Scientist: The starting design is a 63-residue minibinder against a ricin B lectin domain-containing protein from Rotaria.

Target, possibly a single domain: MNSYVLDIYNSSSAGPGTPVVVYPMKNRTSEDPSSQLWFFDQDGTIRNMATEMVIDIDSGIQESNLIVWPKNMGTTQQWQLDGLYILCPGANKVIDIEKSQTVSGAPVVAWPNHAGLNQQWNIVPKLR

Starting binder: LISWLYDEDGILRYFLMPLPDDGGDPEEQLEAALRDRYADSPELFERAFRILRAGYRERKAAR

In silico complex, binder last:
């Protein structure tokens, strides 16, 4: 267990409102990493390969919990890369790991930018 | 966005990996993750690492 990545909670039964978490990378050929693979679509959404749902701030820009939700073109589903941060401009919040230490299943939230290492992300393509 | 990766694969799927929270070197983290993932293909490792390192440095400099 070497690297953590953005994932969704309980991906085998995931539906609308499933929490976004961090989880160890599924890098074995026998594993299906589709819940940990994301598309950066040109409409500004970040779409989960396994569910086809997008990262959303649950219940509006004033809140913090990140979920996957069917695409609705709202401001809580709009993301852009700002250096190493992933910013929701309408909320002025970035994707953030809620715990001070990365652990399996830690919740991921939208939070005001404070330059924390837990708010900075490498974007790693899966070439094959 | 990292548009230069689109031309080689045609598929825009990404892992989103947080930076090390223990003071580790992010470029070493990227190299280690790619070496593990593409252990059976030195060619893919080299292509991925070259592209990702350049993208990371570009994004870091853009802040």
């Amino acid at each position: 267990m070497n690297s953590y990545v953005l994932d969704i909670y309980n991906s085998s039964s995931a539906g609308p409102g499933t929490p976004v978490v961090v989880y160890p990378m599924k890098n074995r050929t026998s594993e299906d990493p589709s819940s940990q693979l994301w598309f950066f679509d040109q409409d500004g959404t970040i779409r989960n390969m396994a569910t086809e749902m997008v990262i959303d701030i649950d219940s509006g820009i004033q809140e913090s919990n990140l979920i996957v939700w069917p695409k609705n073109m709202g401001t809580t589903q709009q993301w852009q890369l700002d250096g190493l941060y992933i910013l929701c401009p309408g909320a002025n919040k970035v994707i953030d790991i809620e715990k001070s230490q990365t652990v399996s299943g830690a919740p991921v939230v939208a939070w005001p930018n404070h330059a924390g290492l837990n708010q900075q992300w490498n974007i790693v393509p899966k070439l094959r | 966005l990292i548009s230069w990766l689109y031309d080689e694969d045609g598929i825009l799927r990404y892992f989103l990996m947080p930076l090390p929270d223990d003071g580790g070197d992010p470029e070493e983290q990227l190299e280690a993750a790619l070496r593990d993932r593409y252990a059976d293909s030195p060619e893919l490792f080299e292509r991925a690492f070259r592209i990702l390192r350049a993208g990371y440095r570009e994004r870091k400099a853009a802040r």

How does the binder sit?

Colleague: Its strand, Tyr14 to Pro18, makes backbone hydrogen bonds with target Leu6, Trp38, Asn122 and Val124. Its second helix lies against target Leu84 and the stretch from Ile123 to Arg128. These structures and all the binding outcomes are predicted, not measured.

Scientist: The first candidate has two mutations in that helix, L44E and K60W. Leu44 rests against target Arg128, and Lys60 grazes target Leu84. What do they do to the interaction?

Colleague: They are predicted to loosen it, although Glu44 forms a salt bridge with Arg128 and Trp60 meets Leu84. Contacts with target Thr102 and Asn27 disappear, perhaps outweighing those additions.

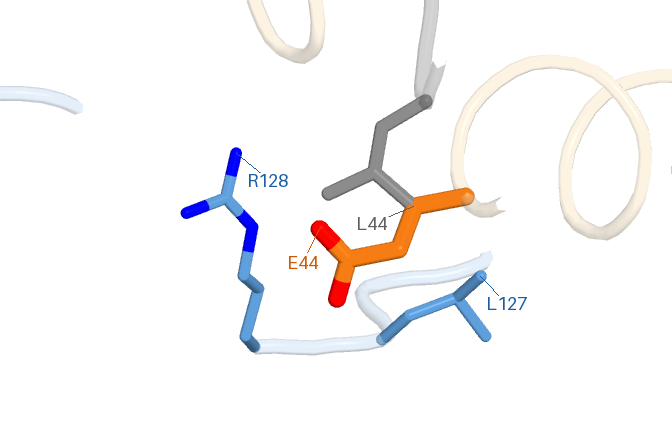
L44E beside target Leu127 and Arg128, with the old side chain gray, the new one orange and target residues blue. Here and below, any dashes link polar atoms that lie close in one sampled model; a bond that most other predictions lack is treated as absent in the text.

Scientist: In the strand, Leu16 touches target Leu6, Trp38, Phe40 and Ile123. What's the binding outcome of L16V?

Colleague: Probably a reduction, as modelled. Valine keeps those contacts and adds target Trp121, so they offer no clear explanation. Its shorter side chain may fill this hydrophobic site less well.

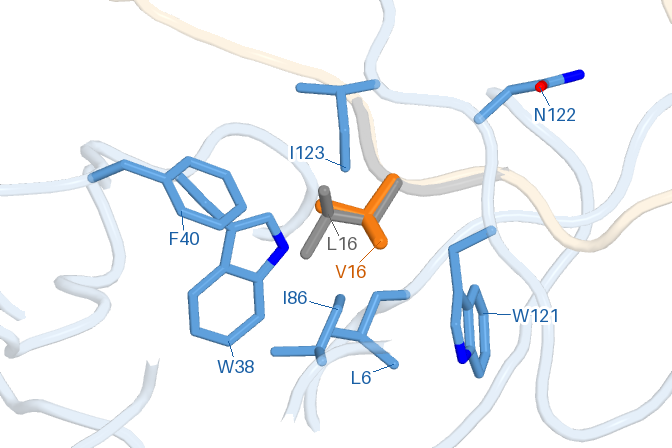
L16V among target Leu6, Trp38, Phe40, Trp121 and Ile123.

Scientist: Loop residue Leu19 touches target Leu117 and Gln120, while Leu34, in the first helix, brushes target Val124. L19A with L34K: gain, loss, or wash?

Colleague: A predicted loss. Ala19 retains a backbone hydrogen bond to Gln120 but no longer reaches Leu117, and Lys34 has no lasting partner. Reduced hydrophobic contact at either position could be responsible.

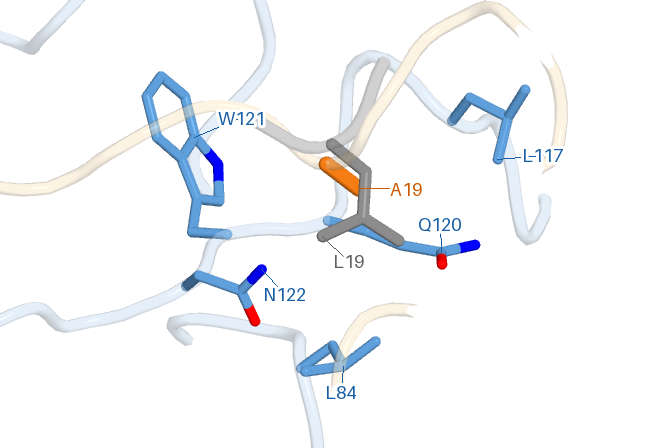
L19A near target Leu117 and Gln120.

Scientist: What do L1W and F15I do together? Leu1, in the opening loop, has no regular contact, while strand residue Phe15 touches target Val5, Met25, Pro33, Gln36, Leu37 and Lys126.

Colleague: They loosen the modelled interaction. Trp1 finds a broad patch including target Phe40, Trp79 and Leu81, but Ile15 gives up Pro33, Gln36 and Lys126. Binder Leu16 and Met17 also lose contacts, suggesting a disturbed strand, though neither mutation is isolated.

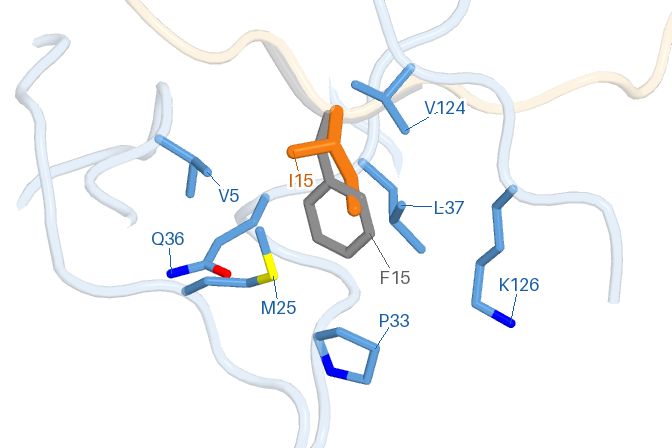
F15I among target Val5, Met25, Pro33, Gln36, Leu37 and Lys126.

Scientist: The binder's terminal Arg63 has no settled partner. What's the outcome of R63Q?

Colleague: A predicted improvement, making this the current lead. Gln63 lies against target Leu84 and hydrogen-bonds to its backbone and to target Gln120. A shorter, neutral side chain that both donates and accepts hydrogen bonds seems to suit this spot.

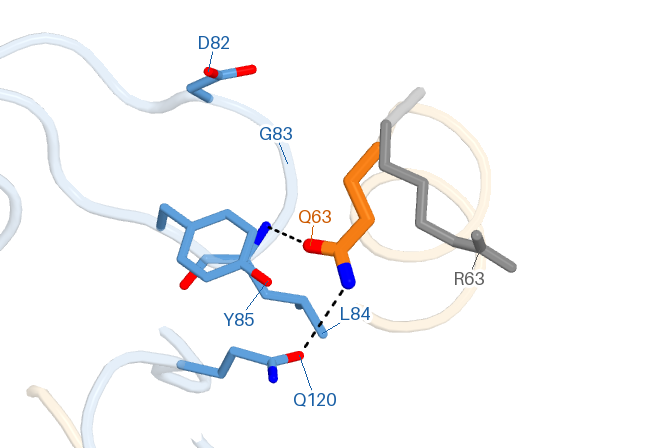
R63Q beside target Leu84 and Gln120.

Scientist: Arg59, in the second helix, hydrogen-bonds to the backbones of target Gly83 and Trp121 and touches Gly83, Leu84 and Ile123. Is R59S on the current lead a gain, loss, or wash?

Colleague: A large predicted loss. Serine still touches Gly83 and Leu84, but both hydrogen bonds and the Ile123 contact vanish. It is presumably too short to bridge these two target segments.

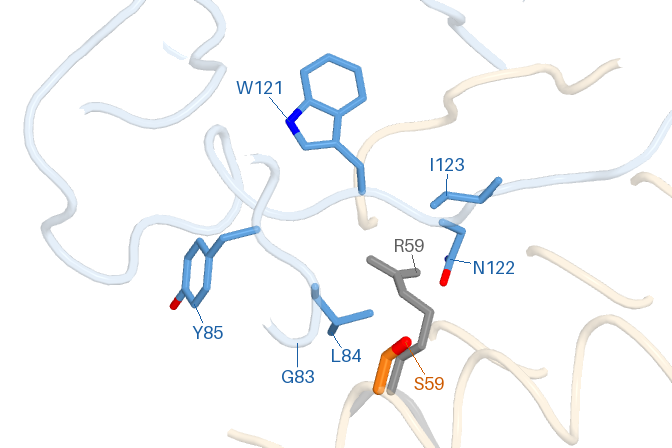
R59S near target Gly83, Leu84, Trp121 and Ile123.

Scientist: In the current lead, Leu19 contacts target Leu117, Gln120 and Trp121. What does L19K do to the interaction?

Colleague: It is expected to loosen it greatly. The binder cannot be placed reliably, so there are no new contacts to interpret. A charge may be costly against this partly hydrophobic patch.

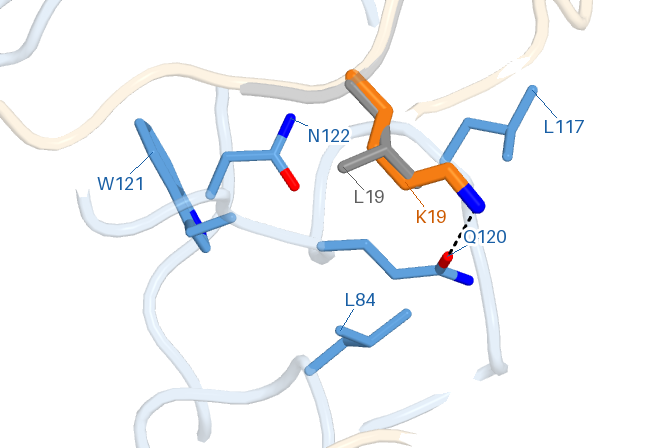
L19K with target Leu117, Gln120 and Trp121.

Scientist: Strand residue Tyr14 pairs its backbone with target Trp38 and touches Phe40, Ile123, Val124 and Pro125. What comes of Y14P?

Colleague: A reduction in computed binding. The Trp38 bond survives, but Pro14 misses Val124 and Pro125, and binder Arg13 loses its backbone pairing with target Lys126. Proline likely covers too little surface and constrains the neighboring backbone.

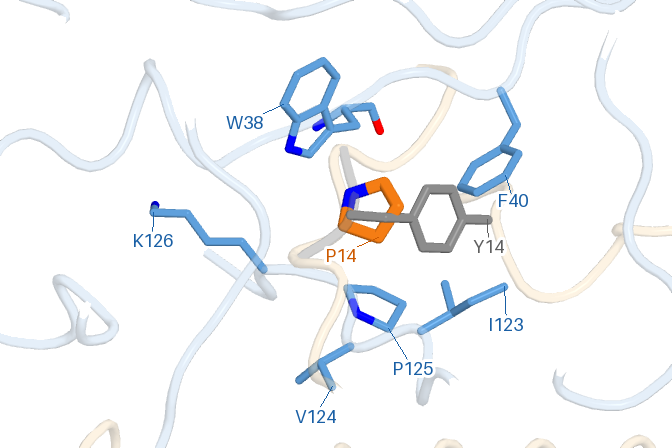
Y14P beside target Trp38, Phe40, Val124 and Pro125.

Scientist: Now W4Q with F15I. Loop residue Trp4 has no consistent contact, and Phe15 occupies its patch around target Met25 and Leu37. Gain, loss, or wash?

Colleague: A loss, by prediction. Gln4 finds no partner, Ile15 again sheds target Pro33, Gln36 and Lys126, and its strand neighbors lose contacts. F15I is the shared suspect in both candidates, though it never appears alone.

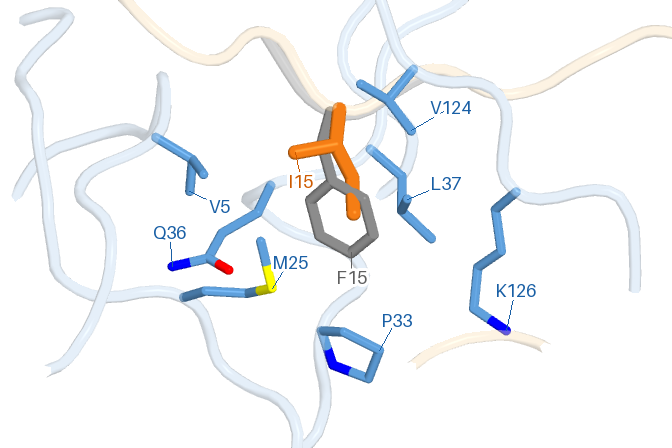
F15I with target Met25, Pro33, Gln36, Leu37 and Lys126.

Scientist: Back to binder Arg59, which links target Gly83 and Trp121. What does R59V do?

Colleague: It loosens the predicted interaction. Valine touches target Gly83 and Leu84 but makes neither hydrogen bond, and binder Gln63 lets go of Leu84. As with serine, arginine's reach and hydrogen-bond donors appear to be missed.

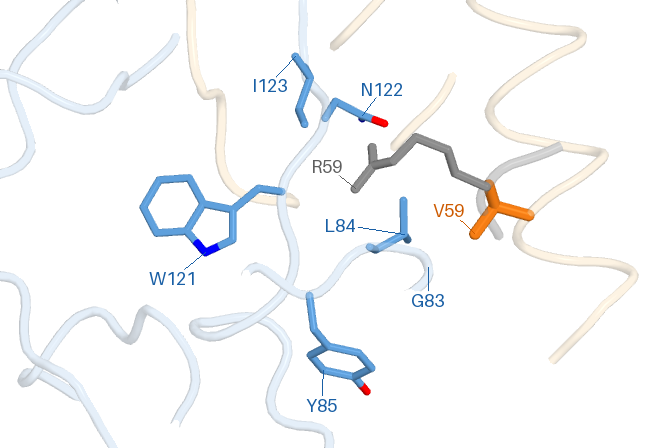
R59V near target Gly83, Leu84 and Trp121.

Scientist: Pro18 ends the strand against target Ile97 and Trp121. What's the outcome of P18W?

Colleague: A large reduction in predicted binding. Tryptophan keeps both partners and adds target Tyr4, Thr102, Leu117 and Asn118, so the contacts don't explain it. Proline's compact, rigid ring may help set the backbone's shape.

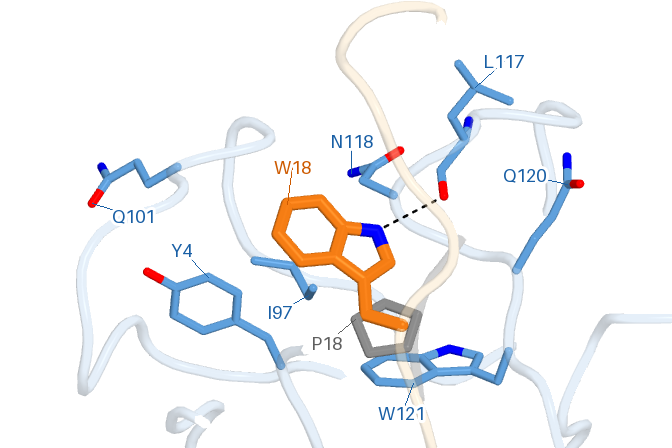
P18W among target Tyr4, Ile97, Asn118 and Trp121.

Scientist: Leu52, in the second helix, touches target Val124. Quick check on L52W: gain, loss, or wash?

Colleague: A computed gain, and it joins R63Q in the current lead. Trp52 keeps Val124 while contacting and hydrogen-bonding to target Asn122. The indole's broad face and NH group plausibly suit these adjacent nonpolar and polar residues.

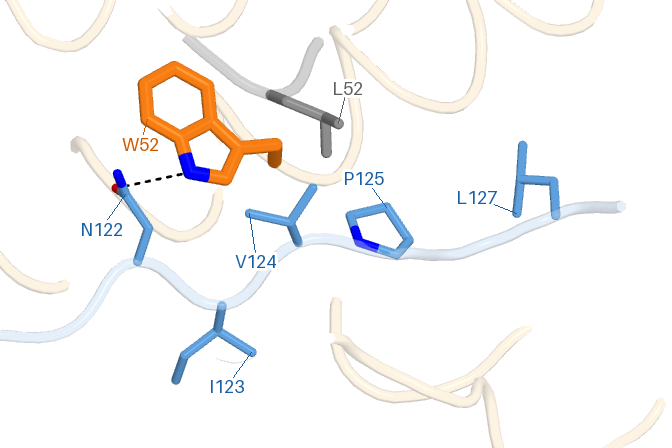
L52W beside target Asn122 and Val124.

Scientist: Leu19 now touches target Gln120 and Asn122, and Arg37, in the first helix, touches target Met25. What do L19M and R37Y do?

Colleague: Nothing notable; the modelled interaction holds, and neither is kept. Met19 adds target Leu84 and Tyr37 adds target Arg28 and Lys126, but binder Asp40 loses a salt bridge to target Arg128. Methionine may be an adequate hydrophobic substitute, or opposing effects may cancel.

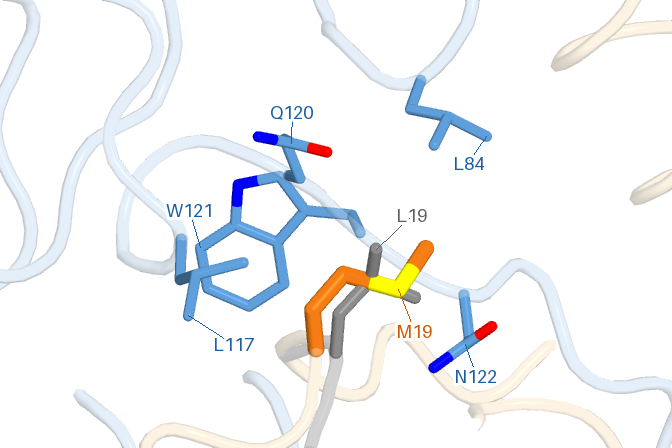
L19M near target Leu84, Gln120 and Asn122.

Scientist: What's the outcome of Y14F with L30M? Tyr14 covers target Phe40 and Ile123 through Pro125, while Leu30, in the first helix, meets target Val124.

Colleague: A predicted improvement, and both enter the current lead. Phe14 keeps tyrosine's contacts, suggesting the hydroxyl is dispensable, while flexible Met30 reaches target Asn122 as well as Val124. Binder Asp21 and Lys60 also pick up target Leu117 and Leu84, respectively. The credit can't be assigned to either mutation alone.

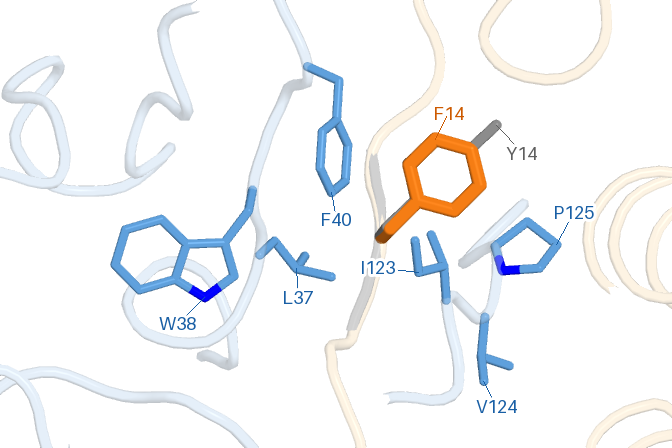
Y14F against target Phe40, Ile123, Val124 and Pro125.

Scientist: Ala48, in the second helix, faces target Leu127. A48L: gain, loss, or wash?

Colleague: An expected loss. Leucine adds target Pro125 and Lys126, but binder Tyr38 loses its hydrogen bond to the Leu127 backbone, and binder Met17 leaves target Val124. The extra bulk may nudge the surfaces out of alignment.

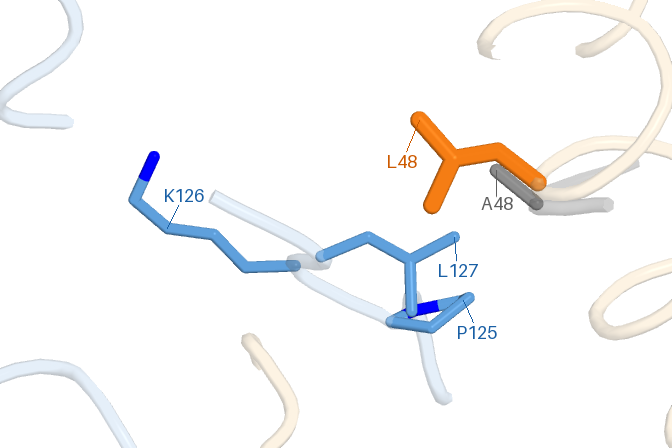
A48L beside target Pro125, Lys126 and Leu127.

Scientist: Phe15 still spans target Val5, Met25, Pro33, Gln36, Leu37 and Lys126. What does F15M do to the interaction?

Colleague: It is predicted to hold, and the current lead keeps Phe15. Methionine touches only target Val5, Met25 and Val124, so the ring's wider coverage seems unnecessary. Any trouble with isoleucine may instead come from its branching close to the backbone.

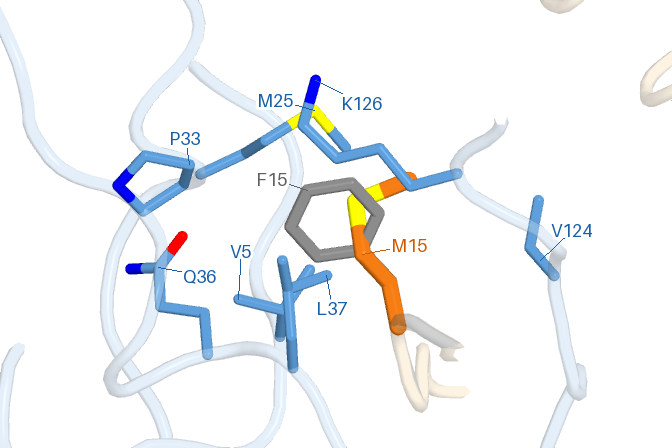
F15M among target Val5, Met25, Leu37 and Val124.

Scientist: Binder Leu1 now rests against target Gln42. What's the outcome of L1Q?

Colleague: No meaningful shift in predicted binding, so leucine stays. Gln1 adds a hydrogen bond to Gln42, which at a chain end may merely replace one with water.

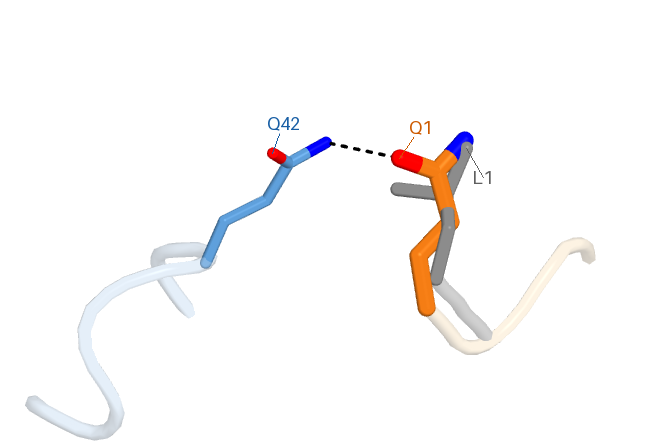
L1Q beside target Gln42.

Scientist: Which design comes out best overall?

Colleague: The one carrying Y14F, L30M, L52W and R63Q. It is predicted to bind far better than the start, with a confidently modelled interface.

Its sequence: LISWLYDEDGILRFFLMPLPDDGGDPEEQMEAALRDRYADSPELFERAFRIWRAGYRERKAAQ

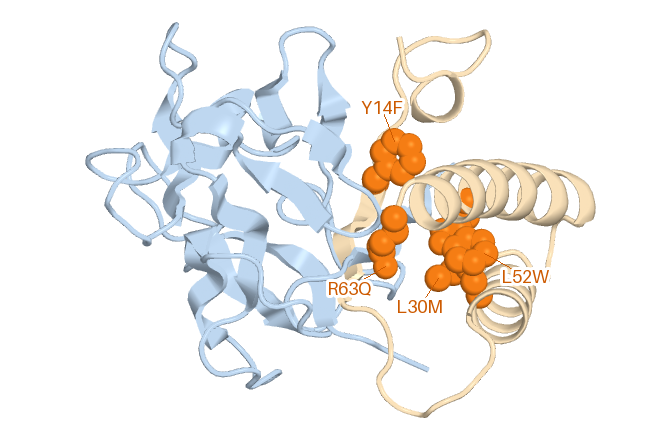
The final complex, with the target pale blue, the binder pale orange and side chains that differ from the start as orange spheres.

Scientist: So what does this target want from a binder?

Colleague: The predictions favor a backbone-paired strand with well-fitted hydrophobic side chains: an aromatic ring at binder position 14, phenylalanine or methionine at 15, probably leucine at 16, and proline at 18, followed by leucine or perhaps methionine at 19. Around it, they favor small alanine at 48, tryptophan at 52 over target Asn122 and Val124, and possibly methionine at 30. Arginine at 59 and glutamine at 63 supply hydrogen bonds to the target backbone around Leu84.

They disfavor proline at 14, lysine at 19, bulk at 18 or 48, short side chains at 59 and, less certainly, branching next to the backbone at 15 or 16. Extra contacts alone are a poor guide, since several candidates add them and are still predicted to bind less well.